Tuning a minibinder against a Tenacibaculum thioredoxin

The surface that this binder covered combined an exposed strand edge, a greasy helical face beside it, and a stretch of loops mixing aromatic and charged side chains. It belonged to a Tenacibaculum protein annotated as a thiol-disulfide isomerase or thioredoxin.

The target sequence was: MKRILVFTALLTVSSLLKAQTVVYTSNGNEMMSELSFKKERDIIKKKFSKIFKKEMFVGTKIKKIERRNDSIIHFISFDVKDKKSKKSKMESLLGKEFPNFKFKDITGKEISLESLKGKPTLINFWFTKCPPCIDEMPHLNKLKKKYNNSMNFISMTYENKDAVNKFLSKKEFNFKHIVDVKEFTDKLEIESFPLNVFLDENLKIKVLESGLPYQRVNGKMVIKSADSFEDIIKTLNIK

The 69-residue starting binder was: MKFSFHSDSNNPKKIKKEIKILFKELKKVLPEEEVNEYEKKFKESGLKSPGELKSWLPWLARLYIVASS

This is the structural model for those sequences.
């Protein structure tokens, strides 16, 4: 009787140690169980369905997956839609080489995908009438100033040179600017801005981020820091 | 919190209606003066294409979630 109980206890402990648990997070600071994640998704669905007086759908965008001893961590964001949709084109490219291109920046200098190899790259997709794009630019400029020697910083927009030059006459945005790329952004199915694409030195897509997060500070909605992007940059520069 | 909203419509009138609904909800959780500035920027943008209009939805929805949490 004692030997059977000890054998059973060892088997159950061994089985539990082999199990991997899926957990969900947006920033790595708070972890959600699968049950809590489904409850949060349902809360968001009900809230927006009430706002729009119709059934809304809540998708999940996976930014990256990390594996640890006893868990698989999904870094996610929620995506509310008026229709069920498939995984985005850009999400299907996670871990793959960024699509080939050869363009000139607004100064006439050639920038090709090949020319970026050997350094990590941030590609920012934007347009001049995009408030969250504009709100993050001061923080992006600080990141470029700090990391310019070890990283490439490029922007892309479907807008033409004249529109971008007019914008830059009023607002500081210190990236290398590629313009007139509507065909390229349409091919990639990029419809939501900003989109920040982080490439490693081998031109692989490592992270997809929307804009920097807003916080409520003194009753106002502001972007307080670029810490989330700086953490990504530090990871990419560790070789 | 990372959050977005996407409309699958290519009808500019429908997308503008969704944007206006979000402005109304934002006035419940933010000072009206702050939301009025967002509405002014939207009106002054003169955006007409579905793609450009759609880009406002995830931003406004994100502001709403942050402000209401």
């Amino acid at each position: 009787m004692k030997r059977i109980l000890v054998f059973t206890a060892l088997l159950t402990v061994s089985s539990l140690l082999k199990a991997q648990t899926v957990v969900y997070t947006s920033n790595g600071n708070e972890m959600m169980s699968e049950l809590s994640f489904k409850k949060e998704r349902d809360i968001i669905k009900k809230k927006f369905s009430k706002i729009f007086k119709k059934e809304m759908f809540v998708g999940t965008k996976i930014k990256k997956i990390e594996r640890r001893n006893d868990s698989i961590i999904h870094f996610i964001s929620f995506d509310v839609k008026d229709k069920k949709s498939k995984k985005s084109k850009m999400e299907s490219l996670l871990g793959k080489e960024f699509p080939n291109f050869k363009f000139k920046d607004i100064t006439g200098k050639e920038i090709s995908l090949e020319s970026l190899k050997g350094k990590p790259t941030l590609i920012n997709f934007w347009f001049t009438k995009c408030p969250p794009c504009i709100d993050e630019m001061p923080h992006l400029n600080k990141l470029k100033k700090k990391y310019n020697n070890s990283m490439n910083f490029i922007s892309m927009t479907y807008e033409n040179k004249d529109a971008v030059n007019k914008f830059l006459s009023k607002k500081e945005f210190n990236f290398k600017h590629i313009v007139d790329v509507k065909e390229f952004t349409d091919k990639l199915e990029i419809e939501s801005f900003p989109l920040n694409v982080f490439l490693d030195e081998n031109l692989k897509i490592k992270v997809l981020e929307s804009g920097l997060p807003y916080q409520r500070v003194n009753g106002k909605m502001v972007i307080k820091s670029a810490d989330s992007f700086e953490d990504i940059i530090k990871t990419l520069n560790i070789k | 919190m990372k959050f977005s909203f996407h409309s699958d419509s290519n009808n500019p009138k429908k997308i503008k209606k969704e944007i206006k609904i979000l402005f109304k909800e934002l006035k419940k959780v933010l000072p009206e003066e702050e939301v009025n500035e967002y509405e002014k920027k939207f009106k002054e943008s003169g955006l007409k294409s579905p793609g450009e209009l759609k880009s406002w939805l995830p931003w406004l929805a994100r502001l709403y979630i942050v402000a209401s949490s």

In the starting model, the binder's strand paired with the target's strand from F78 to V80. Its first helix lay against target I51 and F52, while its third helix reached from target F48 across to P131, Y214 and M221. Every structure and outcome here was computed, with no measured affinity behind it. Each mutant was compared with the parent, meaning the best design up to that point, and changes always refer to binder residues.

The first mutant, A61→L, was predicted to stabilize the complex. In the third helix, alanine had touched only target F48, whereas leucine reached both F48 and V80. Binder F3 gave up its contacts with those same residues, so the longer side chain seemed to take over this hydrophobic patch, perhaps filling it better. This mutant became the parent.

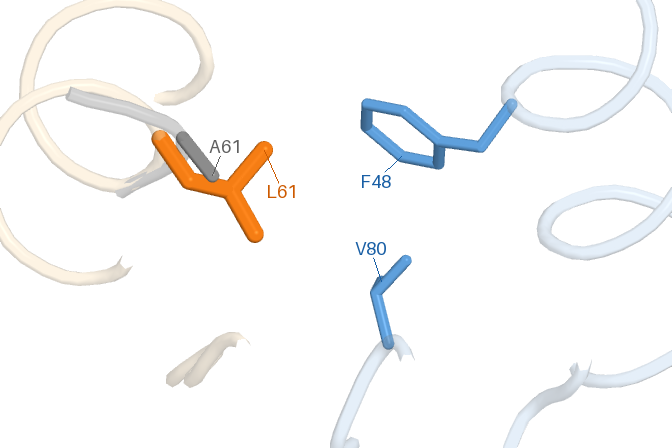
A61→L is shown beside target F48 and V80, with the old side chain in gray, the new one in orange and target residues in blue. Each close-up shows one of several predicted models, with close polar atoms joined by dashes; the discussion ignores those that don't recur across predictions.

E18→M, in the first helix, was also computed to be favorable. The glutamate had packed on target F52 and formed a salt bridge with target K54, but it sat near the like charge of target D82. Methionine gave up the bridge and packed on F52 and D82. Relief of repulsion and a greasier neighbor for the aromatic ring probably outweighed the lost ion pair. The change was carried forward.

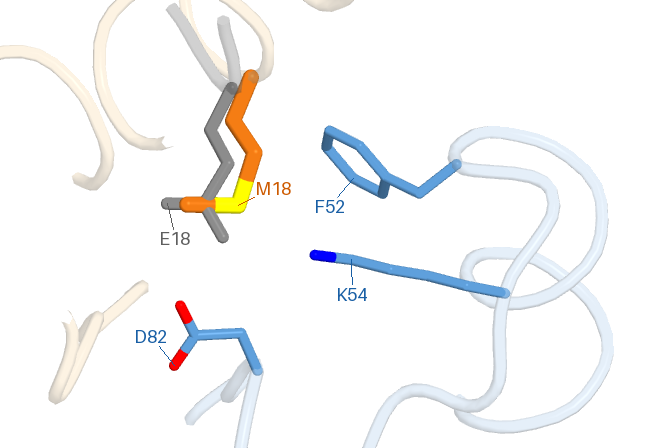
E18→M is shown with target F52, K54 and D82.

F3→D + D8→N was inferior by the score. On the binder's strand, F3 had packed against target I44 and F78, and aspartate found no steady partner. In the following loop, N8 still touched target K83 but lost the backbone hydrogen bond to D82, along with the repulsion from it. Putting a charge in place of a ring seemed the likelier cost, although neither change was tested alone.

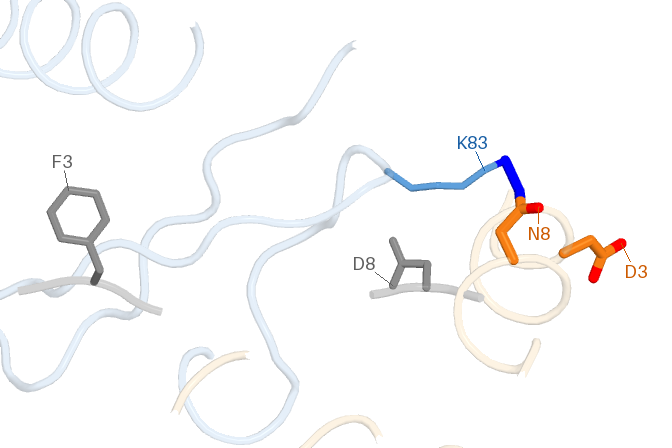
F3→D + D8→N is shown with target K83, the old binder laid onto the new pose.

F5→Y + R62→W was predicted to be severely damaging. Tyrosine kept the strand's packing on target F52, M56 and V80 but lost a backbone hydrogen bond to D79. In the third helix, tryptophan traded the arginine's hydrogen bond to target S210 for packing along G211 to Y214. Either a hydroxyl in a greasy site or a bulky ring against that loop could have been responsible.

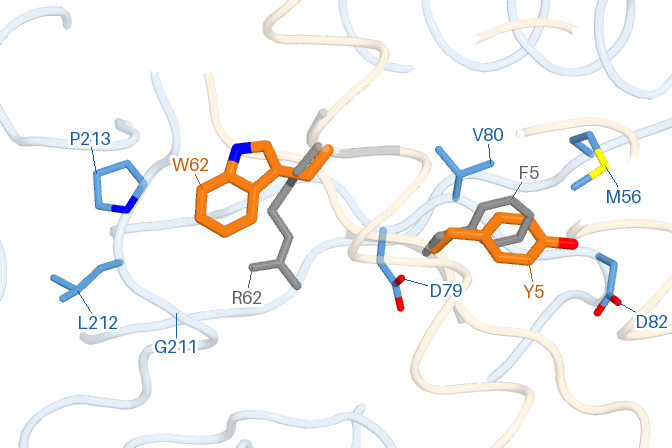
F5→Y + R62→W is shown with target M56, D79, V80, D82, G211, L212 and P213.

M1→I was predicted to be tolerated, with no clear gain. The terminal methionine had touched target T25, S26, M32 and F78, while the shorter isoleucine kept only S26 and F78. The extra reach apparently mattered little, and the parent stayed.

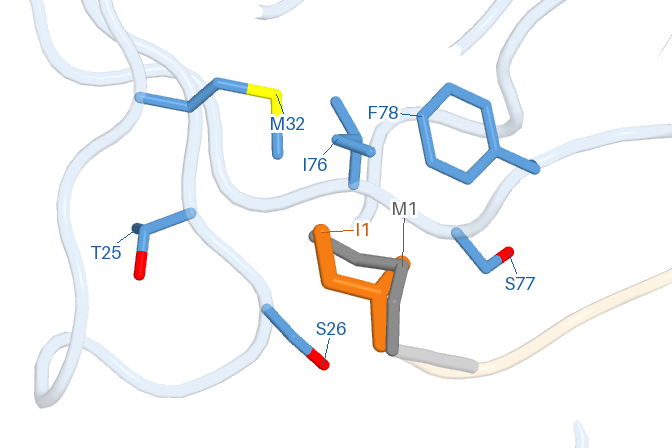
M1→I is shown with target T25, S26, M32, I76, S77 and F78.

The mutant L63→Q was predicted to destabilize the complex. From the third helix, leucine had packed on target Y214 and M221, but glutamine held only M221. A polar amide was probably a poor substitute for hydrocarbon against the tyrosine ring.

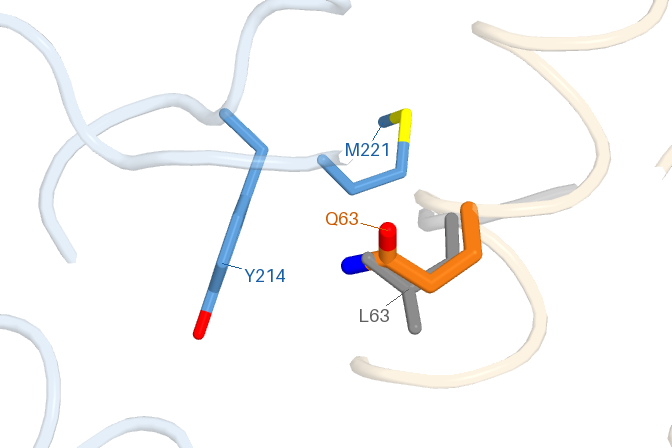
L63→Q is shown with target Y214 and M221.

F3→M + L61→A was computed to be unfavorable. Back at alanine, position 61 lost target V80. Methionine at position 3 kept target F78, left I44 and picked up F48 and V80, much as F3 had been arranged at the start. Since leucine alone had helped earlier, its removal plausibly contributed, and the methionine's own effect remained unknown.

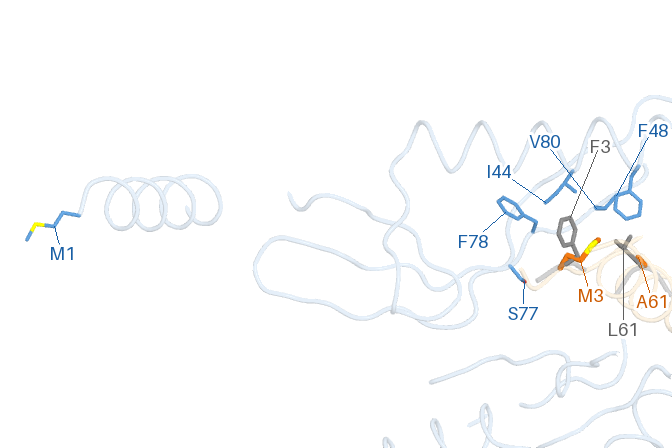
F3→M + L61→A is shown with target M1, I44, F48, S77, F78 and V80.

S45→G, in the second helix, came out neutral by the score. The hydrogen bond to target K129 came from the binder's backbone, so glycine made it just as serine had. That likely explained why the side chain was dispensable. The parent was retained.

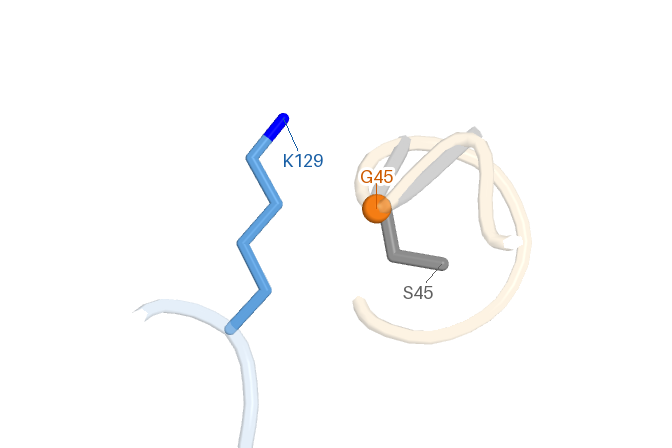
S45→G is shown with target K129.

S7→Q was far inferior by the score. Just past the strand, serine had hydrogen-bonded to target D82, and glutamine kept that bond and added packing. Nearby, however, binder S4 and F5 lost contacts with target D79, and binder M18 lost D82. The larger side chain may have crowded this corner and disturbed the strand pairing, though those shifts did not clearly explain so large a drop.

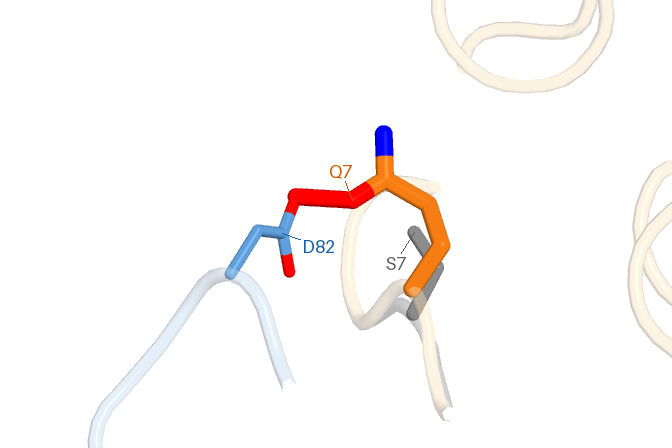
S7→Q is shown with target D82.

M18→Q + E25→D, both in the first helix, was computed to be strongly unfavorable. Glutamine still packed on target F52 and now hydrogen-bonded to D82, while the shorter aspartate still touched target I51. Both changes brought polar groups toward a greasy face, which might have been costly, but the blame could not be divided. The new hydrogen bond did not rescue the mutant.

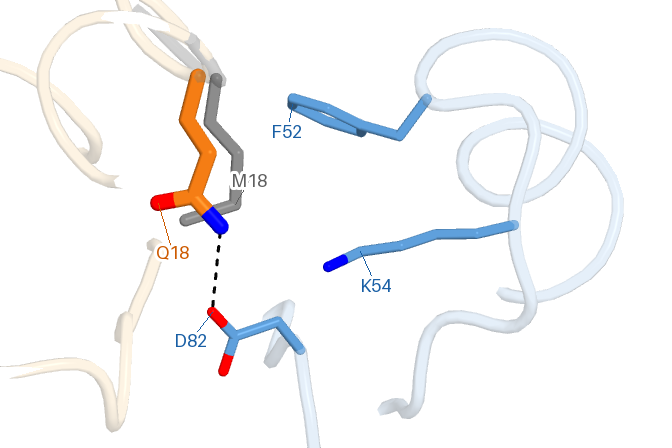
M18→Q is shown with target F52, K54 and D82.

K2→R + E25→Q left the score essentially unchanged. Near the binder's N terminus, arginine kept the lysine's backbone pairing with target F78, its salt bridge with E209 and its awkward proximity to K63, and added a hydrogen bond to the backbone of G211. Glutamine packed on target I51 as glutamate had. The chemistry was largely conserved, and neither change was kept.

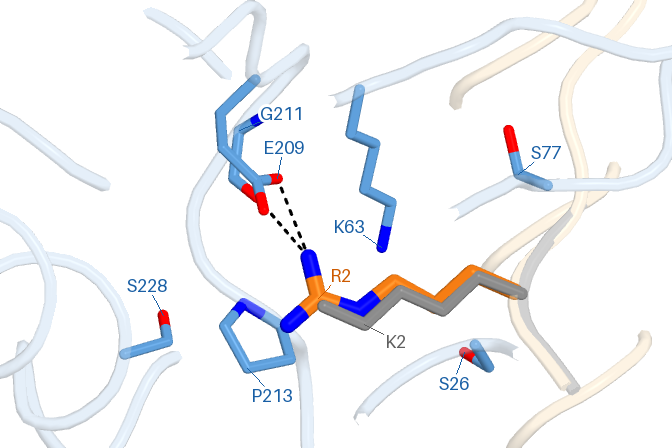
K2→R is shown with target S26, K63, S77, E209, G211, P213 and S228.

E52→P + K54→F was predicted to destabilize the complex greatly. In the third helix, proline still touched target F127 and Y158 but could not make the glutamate's hydrogen bond to Y158. Phenylalanine replaced the salt bridge to target E191 with packing on E191 and S192. Nonpolar contact seemed a poor exchange for these polar partnerships, and proline may also have strained the helix.

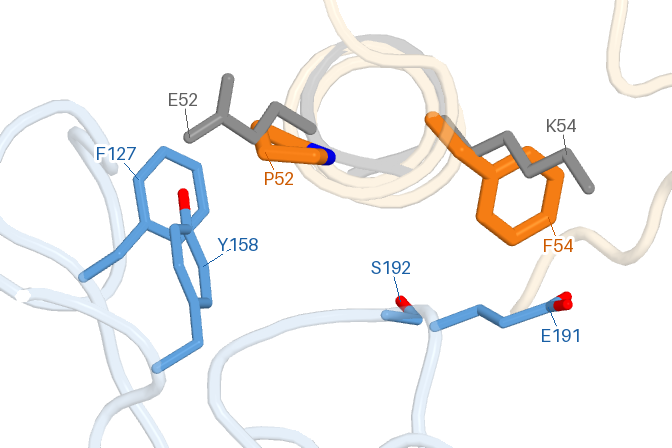
E52→P + K54→F is shown with target F127, Y158, E191 and S192.

The pair K2→P + Y38→F was predicted to be tolerated, without benefit. Proline preserved the backbone bond to target F78 and packed on S26 and S77. It shed both the attraction to target E209 and the repulsion from K63, which may have canceled out. In the second helix, Y38 had only grazed target M221, and phenylalanine made no lasting contact. The parent stayed.

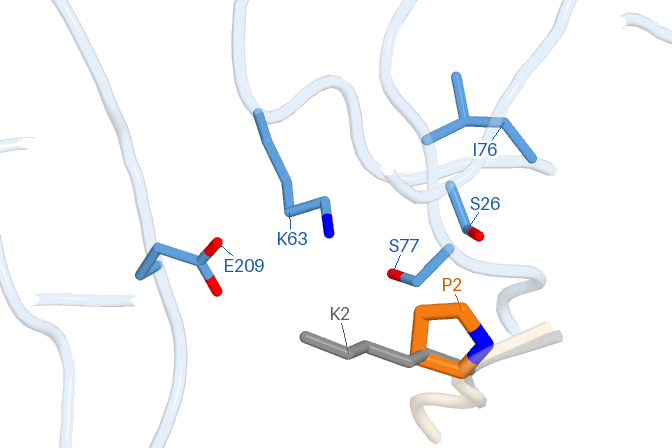
K2→P is shown with target S26, K63, I76, S77 and E209.

K2→E + D8→S was superior by the score. Glutamate reversed the charge relationships at position 2, forming a salt bridge with target K63 while sitting near the like charge of E209, and it packed on S77. Serine kept the backbone bond to target D82 and the packing on K83, but removed a negative charge beside D82. Either change could have supplied the gain, and both passed into the new parent.

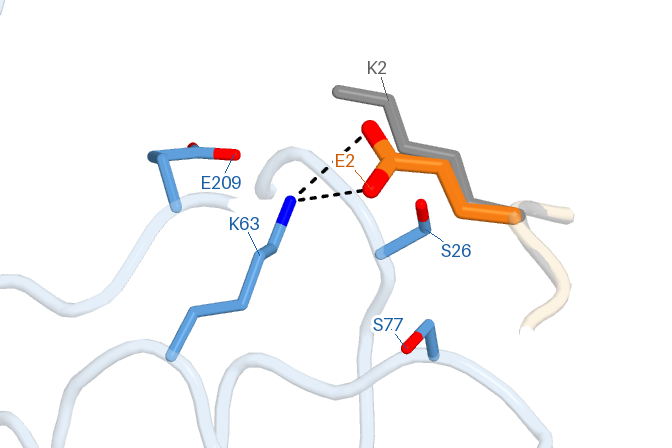
K2→E is shown with target S26, K63, S77 and E209.

I65→V, in the third helix, was computed to be neutral. Isoleucine and valine each only brushed target F48, so trimming a methyl group presumably removed little of value. The change was not adopted.

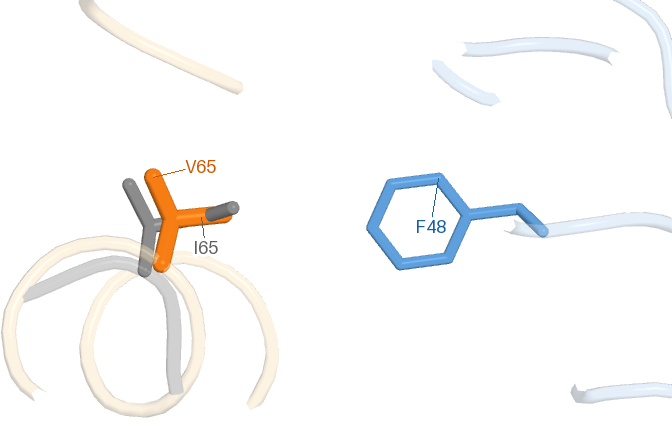
I65→V is shown with target F48.

L22→M + L61→A was predicted to be damaging. In the first helix, methionine kept the leucine's contact with target F52 and added F48. Alanine at position 61 lost target V80 and scarcely reached F48, and binder Y64 lost F48 too. Again, a methionine reaching in from elsewhere did not appear to make up for L61.

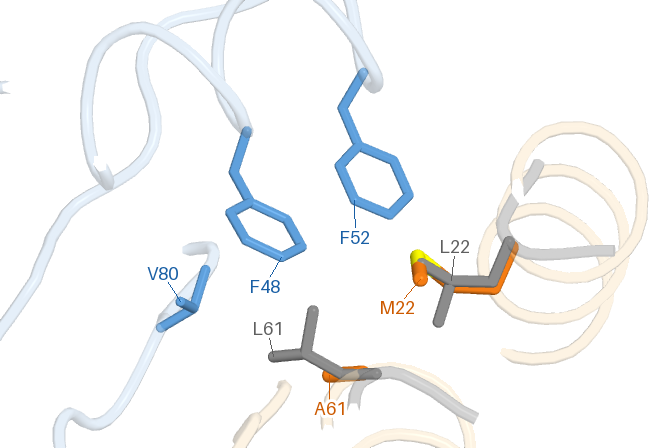
L22→M + L61→A is shown with target F48, F52 and V80.

K54→Y proved far inferior by the score. Tyrosine rested against target E191 but could not reproduce the binder lysine's salt bridge, and the bridge from binder E34 to target R216 also disappeared. Made alone, this change suggested that the positive charge mattered, in keeping with the earlier mutant carrying phenylalanine here.

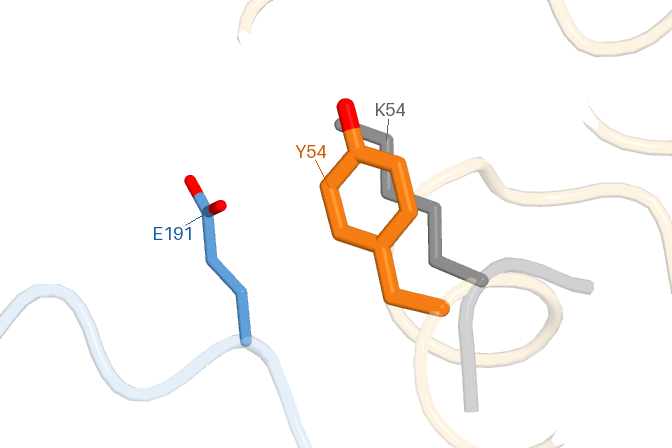
K54→Y is shown with target E191.

The best design overall therefore carried K2→E + D8→S + E18→M + A61→L. It was far superior to the start by the score, and its interface was predicted with confidence.

Its sequence was: MEFSFHSSSNNPKKIKKMIKILFKELKKVLPEEEVNEYEKKFKESGLKSPGELKSWLPWLLRLYIVASS

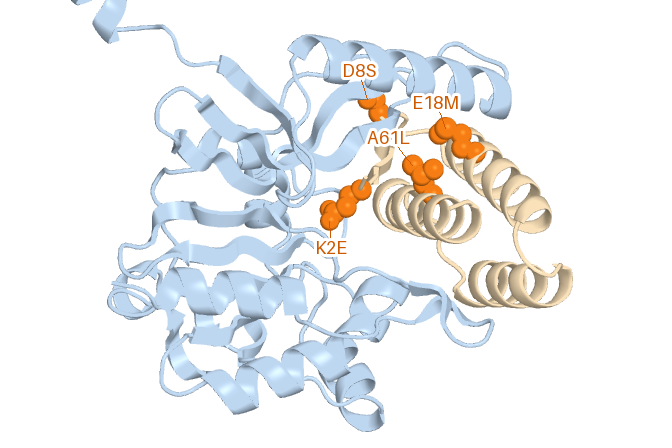
The final complex is shown with the target in pale blue, the binder in pale orange and the side chains that differ from the start as orange spheres.

Taken together, the predictions favored a binder strand paired with target F78 to V80 and flanked by hydrophobic side chains. The clearest preferences were leucine at binder position 61 against target F48 and V80, methionine at 18 against target F52, and leucine at 63 against target Y214 and M221. Binder F3 and F5 also packed into this interface, although they were changed only in pairs. Binder W59 lay on target P131, P132 and Y214 but went untested.

Among the polar positions, the predictions favored lysine at binder position 54 facing target E191, and a small serine at 7 beside target D82. Both steps that removed an acid near D82 were advantageous by the score, though one came together with the glutamate at position 2 that paired with target K63. Binder positions 1, 45 and 65 tolerated the modest changes tried.

The predictions argued against polar replacements on the greasy patches, a long side chain at position 7, and an aromatic ring in place of the lysine at 54. Extra contacts alone were a poor guide: what the models appeared to reward was a side chain whose size and charge suited its neighbors on the target.